# A nanobody interface on the sheet and tail of ThiS

A binder at this site had to accommodate aromatic rings, charged and polar side chains, and a glycine-rich tail that offers little besides backbone. The target was the thiamine biosynthesis protein ThiS from Desulfovibrionales, and the binder was a 122-residue nanobody. All structures and binding outcomes described here were predicted, not measured.

Target sequence: MRIEVQCFATLASHTPQGGSMDVVEGTTIEKLIEMLNIDKNEVRLVFVNGKNQADWSFRIHPGDRIGIFPPVGGG

Starting nanobody: QVQLQESGGGLVQAGGSLRLSCAVSGSIGSIVLMDWYRQAPGKQRELVASLDDLGSAIYADSVKGRFTITRDNAKNTVYLQMNSLKPEDTAVYYCHALFLLSPDSQRFEDYWGQGTQVTVSS

Predicted complex (target, then binder):
């Protein structure tokens, strides 16, 4: 399934080329963070379609827009 | 124009308490994160406490159990209650807010206050 992903601030380089990627059905937010080579301890917020998703076991759906933020202002 | 204004800093003896406030004025979207950072002389700025729009708070290990972050959404104000203060807590404390400008485009902007000095004497 195709999803849109943007990583922000210090995580920006983890954004997939073209801002989108394919994942298998049932992929969770936690699995996506792993697939992007991001240490989950460096993630403060995950947005799904403009809403803060605190449950990282949430299963991503086709066409979802994912935003991933570190703790902001560290630098 | 968005502005963040800190208040409540000052000089306090070790073991004392202070309450910092950060009032956010202006409206460009929804506030999704409100944080306190601090910077001591010669050190990098560090996260002290962070509160998201779902009420989830995280704290630096050095302040856990002593500091509490809270938010009054009606006033767009975040607070930092600082108890059992130590000389090591001496720093300039900065308020930080992250705004979601448009949920459809996932556009975010962040803003900083000018800081308030906290000095803890031994």
């Amino acid at each position: 399934m195709r999803i849109e992903v943007q990583c922000f601030a210090t995580l920006a380089s983890h954004t997939p080329q073209g801002g989108s990627m394919d994942v298998v059905e049932g992929t969770t937010i936690e699995k996506l963070i792993e697939m992007l080579n991001i240490d989950k301890n460096e993630v403060r917020l995950v947005f799904v379609n403009g809403k803060n998703q605190a449950d990282w076991s949430f299963r991503i759906h086709p066409g979802d827009r994912i935003g991933i933020f570190p703790p902001v202002g560290g630098g | 124009q968005v502005q963040l204004q800190e208040s409540g800093g000052g000089l306090v003896q070790a073991g004392g308490s202070l309450r910092l406030s950060c009032a956010v004025s202006g409206s460009i979207g929804s506030i999704v994160l409100m944080d306190w950072y601090r910077q001591a002389p010669g050190k990098q700025r560090e996260l002290v406490a962070s509160l998201d729009d779902l009420g989830s708070a995280i704290y630096a290990d050095s302040v856990k159990g002593r500091f509490t972050i809270t938010r009054d959404n009606a006033k767009n104000t975040v607070y930092l209650q600082m108890n059992s203060l130590k000389p090591e807590d001496t720093a300039v404390y900065y308020c930080h807010a992250l705004f979601l400008l448009s949920p459809d485009s996932q556009r975010f902007e962040d803003y900083w206050g000018q800081g308030t000095q906290v000095t803890v004497s031994s």

Residues are numbered sequentially along each chain, without an antibody numbering scheme. At each step, a script edited the parent sequence, meaning the best design up to that point, and the variant was compared with that parent. Edits were carried forward only where stated.

## The polar rim and the CDR3 loop

Step 1 introduced L33F+S56H. In CDR1, L33 had rested against target R44 and L45, while S56 in CDR2 had formed a backbone hydrogen bond with target R44. The pair seemed to diminish predicted affinity greatly. No reliable binding geometry emerged. The rings may have crowded the arginine, although neither edit was tested alone.

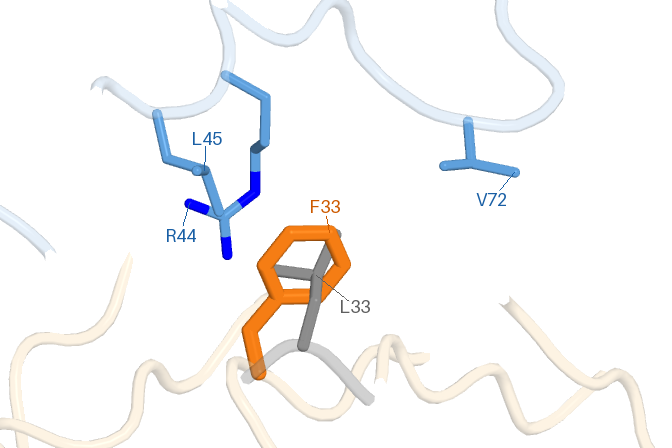
Binder edit L33F beside target R44, L45 and V72, with the old side chain in gray, the new one in orange and target residues in blue. Throughout, dashed lines are the polar contacts of just the one model drawn; the text counts only contacts that most of the models share.

Step 2 made two changes to CDR2: S50T+D52N. Binder S50 had hydrogen-bonded to target R44, and D52 had formed a salt bridge with that arginine, touched target L45 and hydrogen-bonded to target N52. The predicted outcome for binding was a steep decline. The complex could not be modelled with confidence. Loss of the negative charge and a branched side chain beside the arginine were both plausible causes.

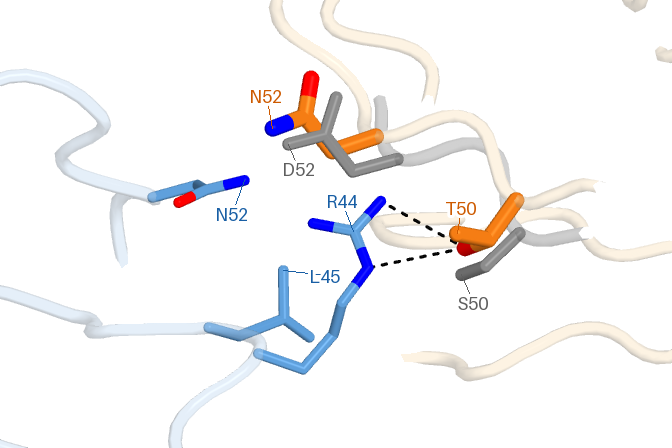
Binder edits S50T+D52N with target R44, L45 and N52.

Step 3 tested D104N+F108Y in CDR3. D104 had made a backbone hydrogen bond with target R65, and F108 had lain against the target's phenylalanine patch of F8, F47 and F69. Once these edits were introduced, the modelled interaction weakened. The binder shifted, placing Y108 against target L45 and F47, leaving N104 without a stable partner and drawing P103 off target G50. The added hydroxyl may have been poorly suited to the nonpolar patch.

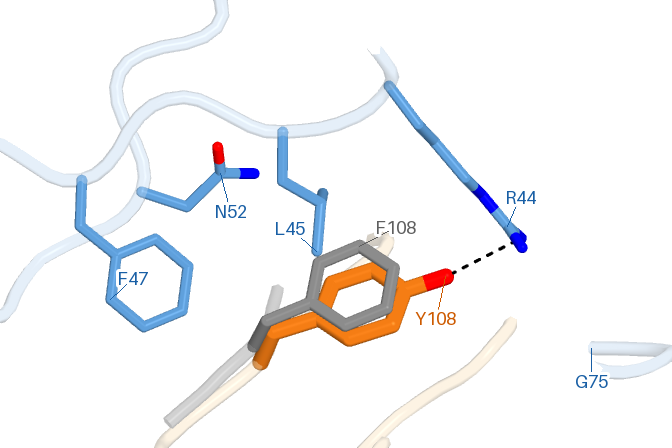
Binder edit F108Y with target R44, L45, F47, N52 and G75, the old binder superimposed on the new pose.

Step 4 combined S50T+P103L. Binder S50 had bonded to target R44, while P103 had touched target G50 and made a backbone hydrogen bond with target R65. The combination appeared to lower computed affinity sharply. The binder's placement became uncertain. Removing proline may have loosened CDR3, but S50T, shared with step 2, was also a candidate.

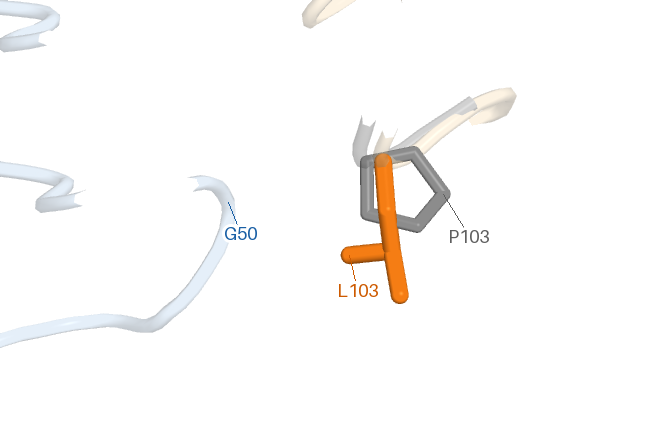
Binder edit P103L beside target G50.

Step 5 altered CDR2 with L51N+L54Y. L51 had only grazed target R44, whereas L54 had leaned on target N52. The expected result was a large loss of binding. No dependable pose was available to explain it, though a polar residue at 51 might have disturbed the nanobody's own packing, or tyrosine might have been too bulky at the rim.

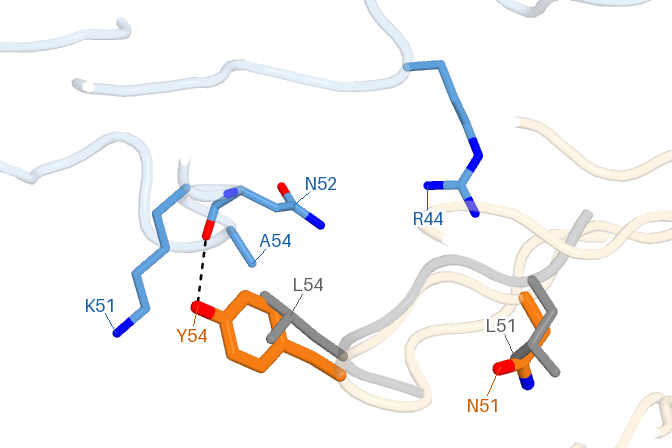
Binder edits L51N+L54Y with target R44, K51, N52 and A54.

Step 6 introduced D35E+F108H. D35 had made marginal contact with target V72, and F108 had spanned the phenylalanine patch. With both edits in place, the predicted interaction weakened. E35 only brushed target V72 and G73. H108 retained target F8 and F69 but not F47, which binder L100 now touched. Binder Y37, D52 and P103 lost their packing against target V72, L45 and G50, respectively. Histidine was probably too polar for the patch, although the longer acid could have contributed.

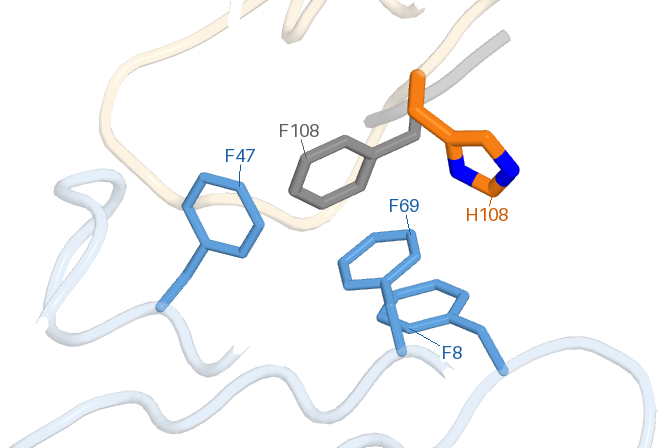
Binder edit F108H against target F8, F47 and F69.

Step 7 paired L54D+D104P, replacing the leucine beside target N52 and the aspartate whose backbone had bonded to target R65. These edits seemed to reduce predicted affinity severely. The variant had no trustworthy docked arrangement. Aspartate removed nonpolar surface at 54, while proline restricts the backbone and lacks an amide hydrogen, so either could have been responsible.

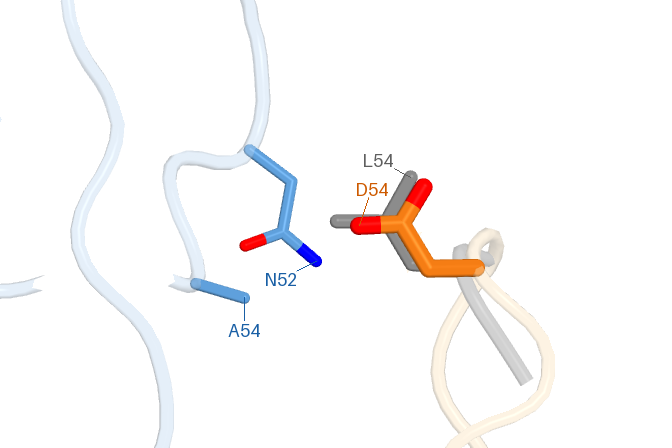
Binder edit L54D near target N52 and A54, the variant overlaid on the earlier design's pose.

Step 8 made the edits D35I+D52H. D35 had lain at the fringe of target V72, and D52 had engaged target R44, L45 and N52. The computed outcome was a large decline in binding. New contacts could not be assigned reliably. Together with step 2, this suggested a cost to removing negative charge near target R44, although neither step isolated that effect.

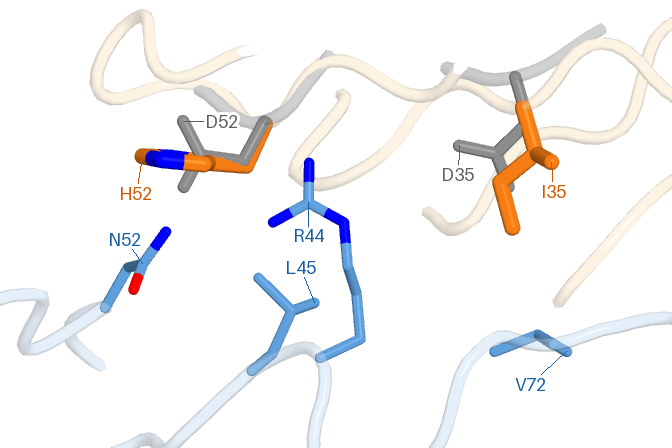
Binder edits D35I+D52H with target R44, L45, N52 and V72, the variant overlaid on the earlier design's pose.

## The phenylalanine patch and the surroundings of target R44

Step 9 tested Q106L+F108L. Q106 had rested against target R65, while F108 had covered target F8, F47 and F69. Once the leucines were introduced, the predicted interaction strengthened, and this variant became the parent sequence. L106 now reached target F8, F47 and F69, with L108 alongside on F47 and F69. Binder H96, L98 and L100 gained contact with target G73, V72 and F47, respectively. Spreading nonpolar side chains over the patch apparently outweighed the loss of Y37 packing on target V72, and of the D52 salt bridge and S50 backbone bond to target R44.

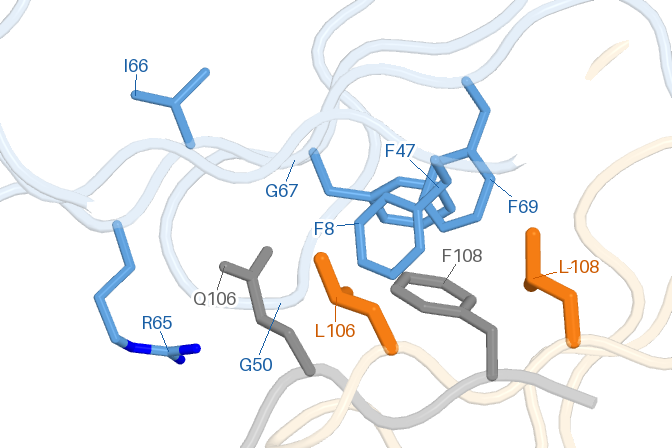
Binder edits Q106L+F108L with target F8, F47, R65, F69 and neighboring residues.

Step 10 applied L33H+H96F to the new parent. L33 had contacted target R44 and L45, and H96 in CDR3 had contacted target G73. The pair seemed to diminish modelled affinity. F96 stayed against the glycine, but H33 kept only the arginine. Although binder V32 picked up target L45, D52 and L54 lost their contacts with target N52, and I58 lost target R44. As in step 1, a ring at 33 may have fitted less well than leucine, here unsettling CDR2.

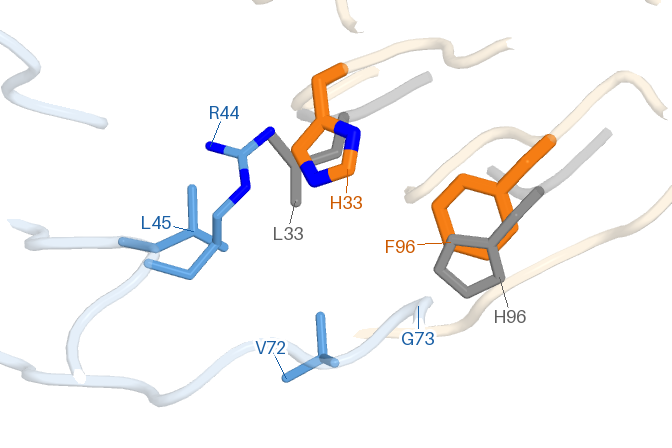
Binder edits L33H+H96F with target R44, L45, V72 and G73.

Step 11 changed CDR2 through S50G+L54M. Binder S50 had retained a hydrogen bond to target R44, and L54 had adjoined target N52. The predicted outcome for binding was an improvement, and both edits entered the parent sequence. Binder G50 scarcely reached target R44, but D35 gained a salt bridge to it, and M54 contacted target N52 and A54. Glycine may have cleared room for the arginine to meet D35, which would also fit the declines with the larger threonine. Flexible methionine may likewise have suited the rim better than tyrosine or aspartate.

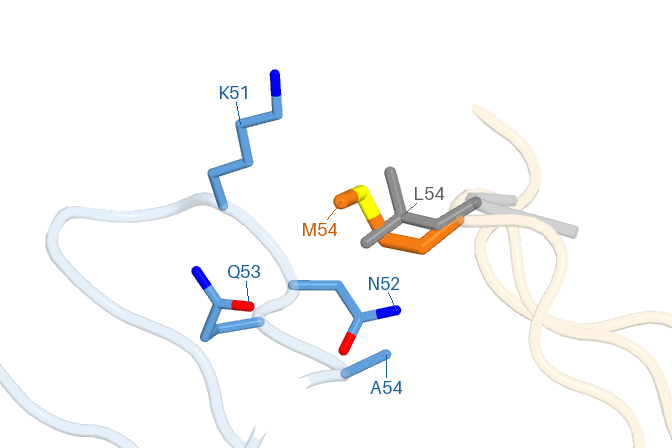
Binder edit L54M beside target K51, N52, Q53 and A54.

Step 12 introduced D53N+L108P. D53 in CDR2 had hydrogen-bonded to target N52, and L108 had sat against target F69. After these edits, the computed interaction weakened greatly. No convincing complex was obtained. Proline may have distorted CDR3 over the patch, although the loss of charge at 53 could not be excluded.

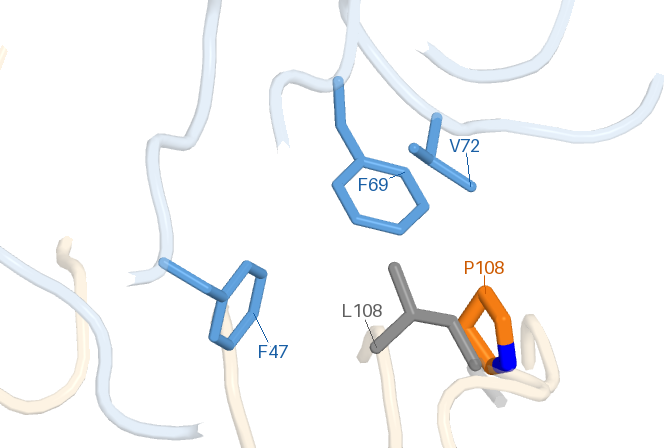
Binder edit L108P with target F47, F69 and V72, the variant overlaid on the earlier design's pose.

## CDR2, CDR3 and the glycine-rich tail

Step 13 combined L100F+D110G in CDR3. L100 had touched target F47, and D110 had hydrogen-bonded to the backbone of target G74. The edits appeared to cut predicted affinity sharply. F100 contacted target F47 and G50, L108 regained target F47, and G110 had no persistent partner. However, L98 lost target V72 and L106 lost target F69, suggesting that the larger ring, the flexible glycine or both had displaced neighboring leucines.

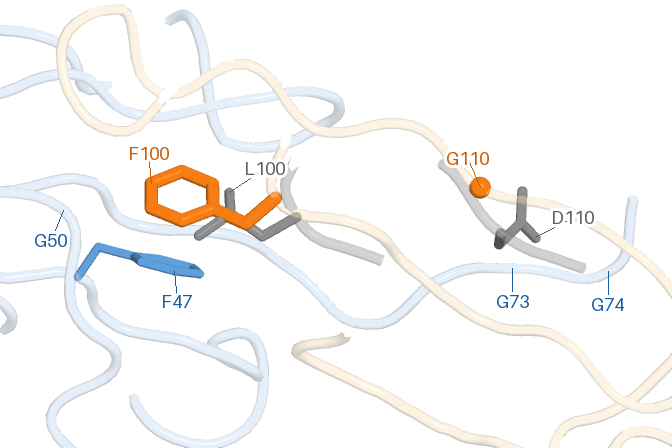
Binder edits L100F+D110G with target F47, G50, G73 and G74.

Step 14 shortened two side chains with L51A+L101V. L51 had only skimmed target R44, and L101 in CDR3 had made no lasting target contact. The modelled result was improved binding, and the variant became the parent sequence. Neither new residue added a contact, but binder V32 gained packing against target L45 and N52. The effect was presumably indirect, perhaps a resettling of the loops, since contacts at the edited positions did not explain it.

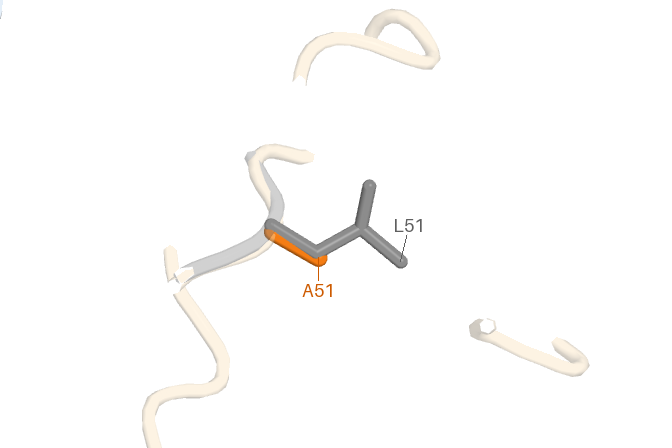
Binder edit L51A, with no target residue near enough to be drawn.

Step 15 tested M54L+L106W. In this parent, M54 had touched target A54, and L106 had lain across target F8, F47 and F69. Once the pair was introduced, the predicted interaction became far weaker. L54 returned to target N52, while W106 kept the patch and extended to target R65, I66 and G67. Binder Y37, L108 and W112 also gained contacts. This broader footprint did not explain the decline, which might have reflected strain around tryptophan or the loss of methionine.

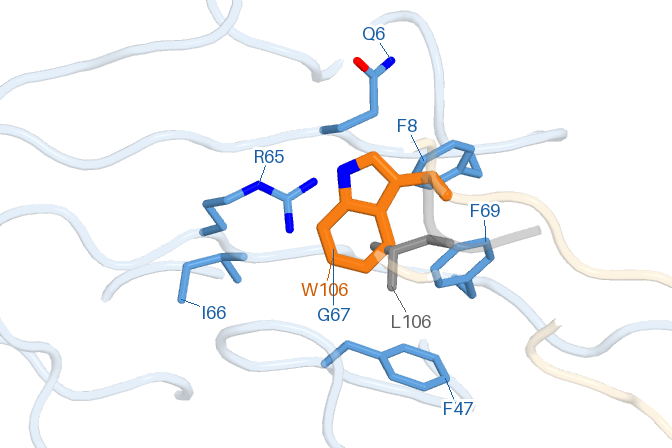
Binder edit L106W with target Q6, F8, F47, R65, I66, G67 and F69.

Step 16 introduced S105I+D110S at CDR3 positions that had made only glancing contact with target F8 and G73, respectively. The edits seemed to leave predicted affinity about intact, and the parent sequence was retained. I105 remained at the margin of target F8, and S110 had no stable contact. Binder Y37 gained contacts with the tail and L108 with target F47, without evident benefit. Both edited positions were probably peripheral in this parent.

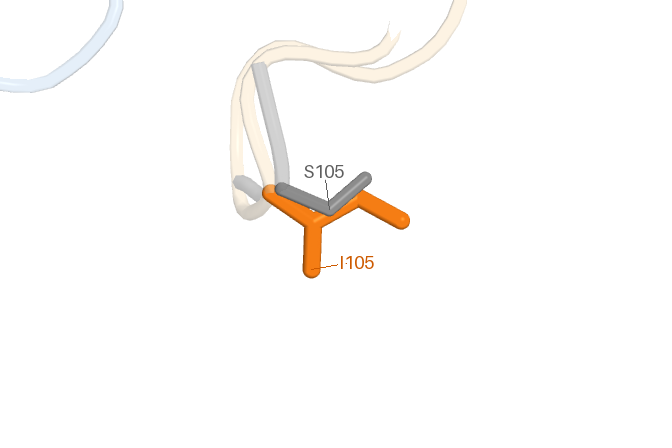
Binder edit S105I, with no target residue close enough to appear.

Step 17 made the edits L98F+D110K. L98 had rested on target V72, and D110 had brushed target G73. The computed outcome for binding was a decline. F98 still met target V72, K110 grazed it, and L108 gained target F47. The contacts offered no clear cause, though the ring may have fitted poorly against valine, or the charge reversal may have been unfavorable.

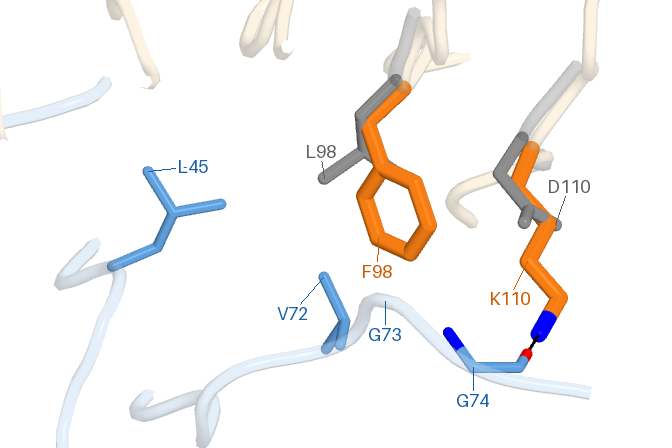
Binder edits L98F+D110K with target L45, V72, G73 and G74.

Step 18 paired L108A+D110E. L108 had contacted target F69, while D110 had lain at the edge of target G73. With these edits introduced, the modelled interaction weakened severely. A108 still touched target F69, and E110 just reached target V72. Binder L106, however, lost the entire phenylalanine patch, and new contacts from Y37, H96 and L98 did not compensate. Leucine at 108 may therefore have braced L106 in a way that alanine could not.

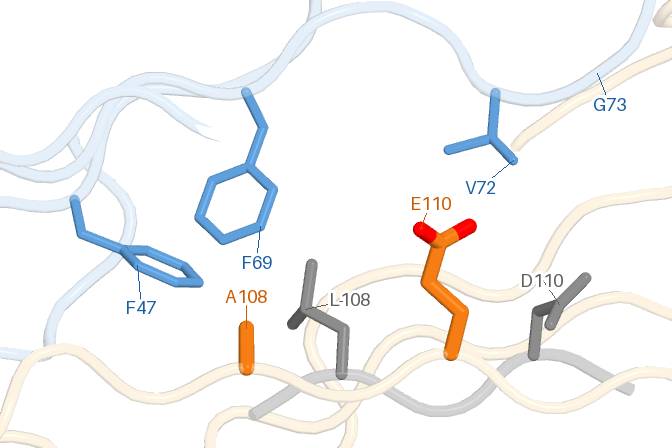
Binder edits L108A+D110E with target F47, F69, V72 and G73.

Step 19 tested A51Y+L100F. A51 had been in faint contact with target R44, and L100 had leaned on target F47. The pair seemed to diminish expected affinity greatly. The binding geometry was unresolved. Tyrosine may have overfilled a position that accepted alanine and leucine, and L100F had now accompanied a large decline with two different partner edits.

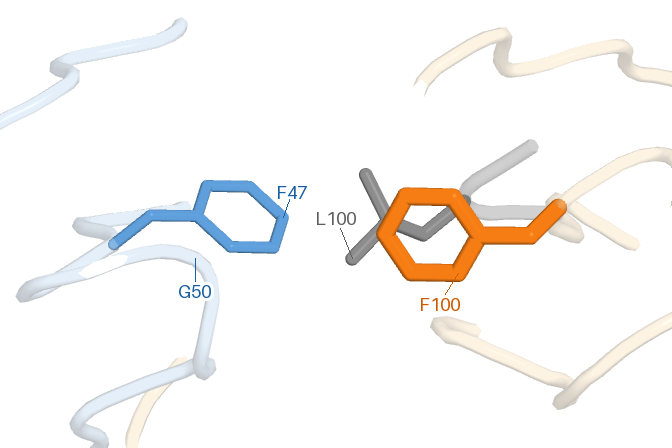
Binder edit L100F near target F47 and G50, the variant overlaid on the earlier design's pose.

## The whole interface

The best design arose in step 14 and carried S50G+L51A+L54M+L101V+Q106L+F108L. It was predicted to bind far better than the starting nanobody, and its interface was modelled with confidence.

Final nanobody: QVQLQESGGGLVQAGGSLRLSCAVSGSIGSIVLMDWYRQAPGKQRELVAGADDMGSAIYADSVKGRFTITRDNAKNTVYLQMNSLKPEDTAVYYCHALFLVSPDSLRLEDYWGQGTQVTVSS

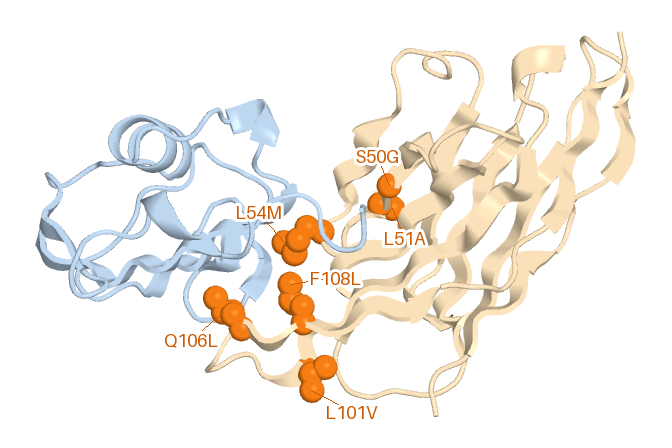
The final complex, with the target in pale blue, the binder in pale orange and side chains that differ from the start as orange spheres.

The predictions favored medium-sized aliphatic side chains over the target's nonpolar surface. Binder L106 spanned target F8, F47 and F69, supported by L108 on target F69, L100 on target F47 and L98 on target V72. From CDR1, V32 met target L45, F47 and N52, while L33 lay against target R44 and L45.

At the polar rim, they favored acidic partners with small neighbors. Binder D35 formed a salt bridge with target R44, with I58 against the arginine and glycine and alanine at binder positions 50 and 51. Binder D52 and D53 hydrogen-bonded to target N52, flexible M54 reached target A54, and D104 made a backbone hydrogen bond with target R65.

Because every edit was tested in a pair, preferences at single positions remained inferences. Within that limit, the predictions favored keeping the acids at binder positions 35, 52, 53 and 104, and avoiding threonine at 50, rings at 33, 51, 54, 98, 100 and 106, and the gain or loss of proline in CDR3. At 108, they favored leucine over polar rings or a very short side chain.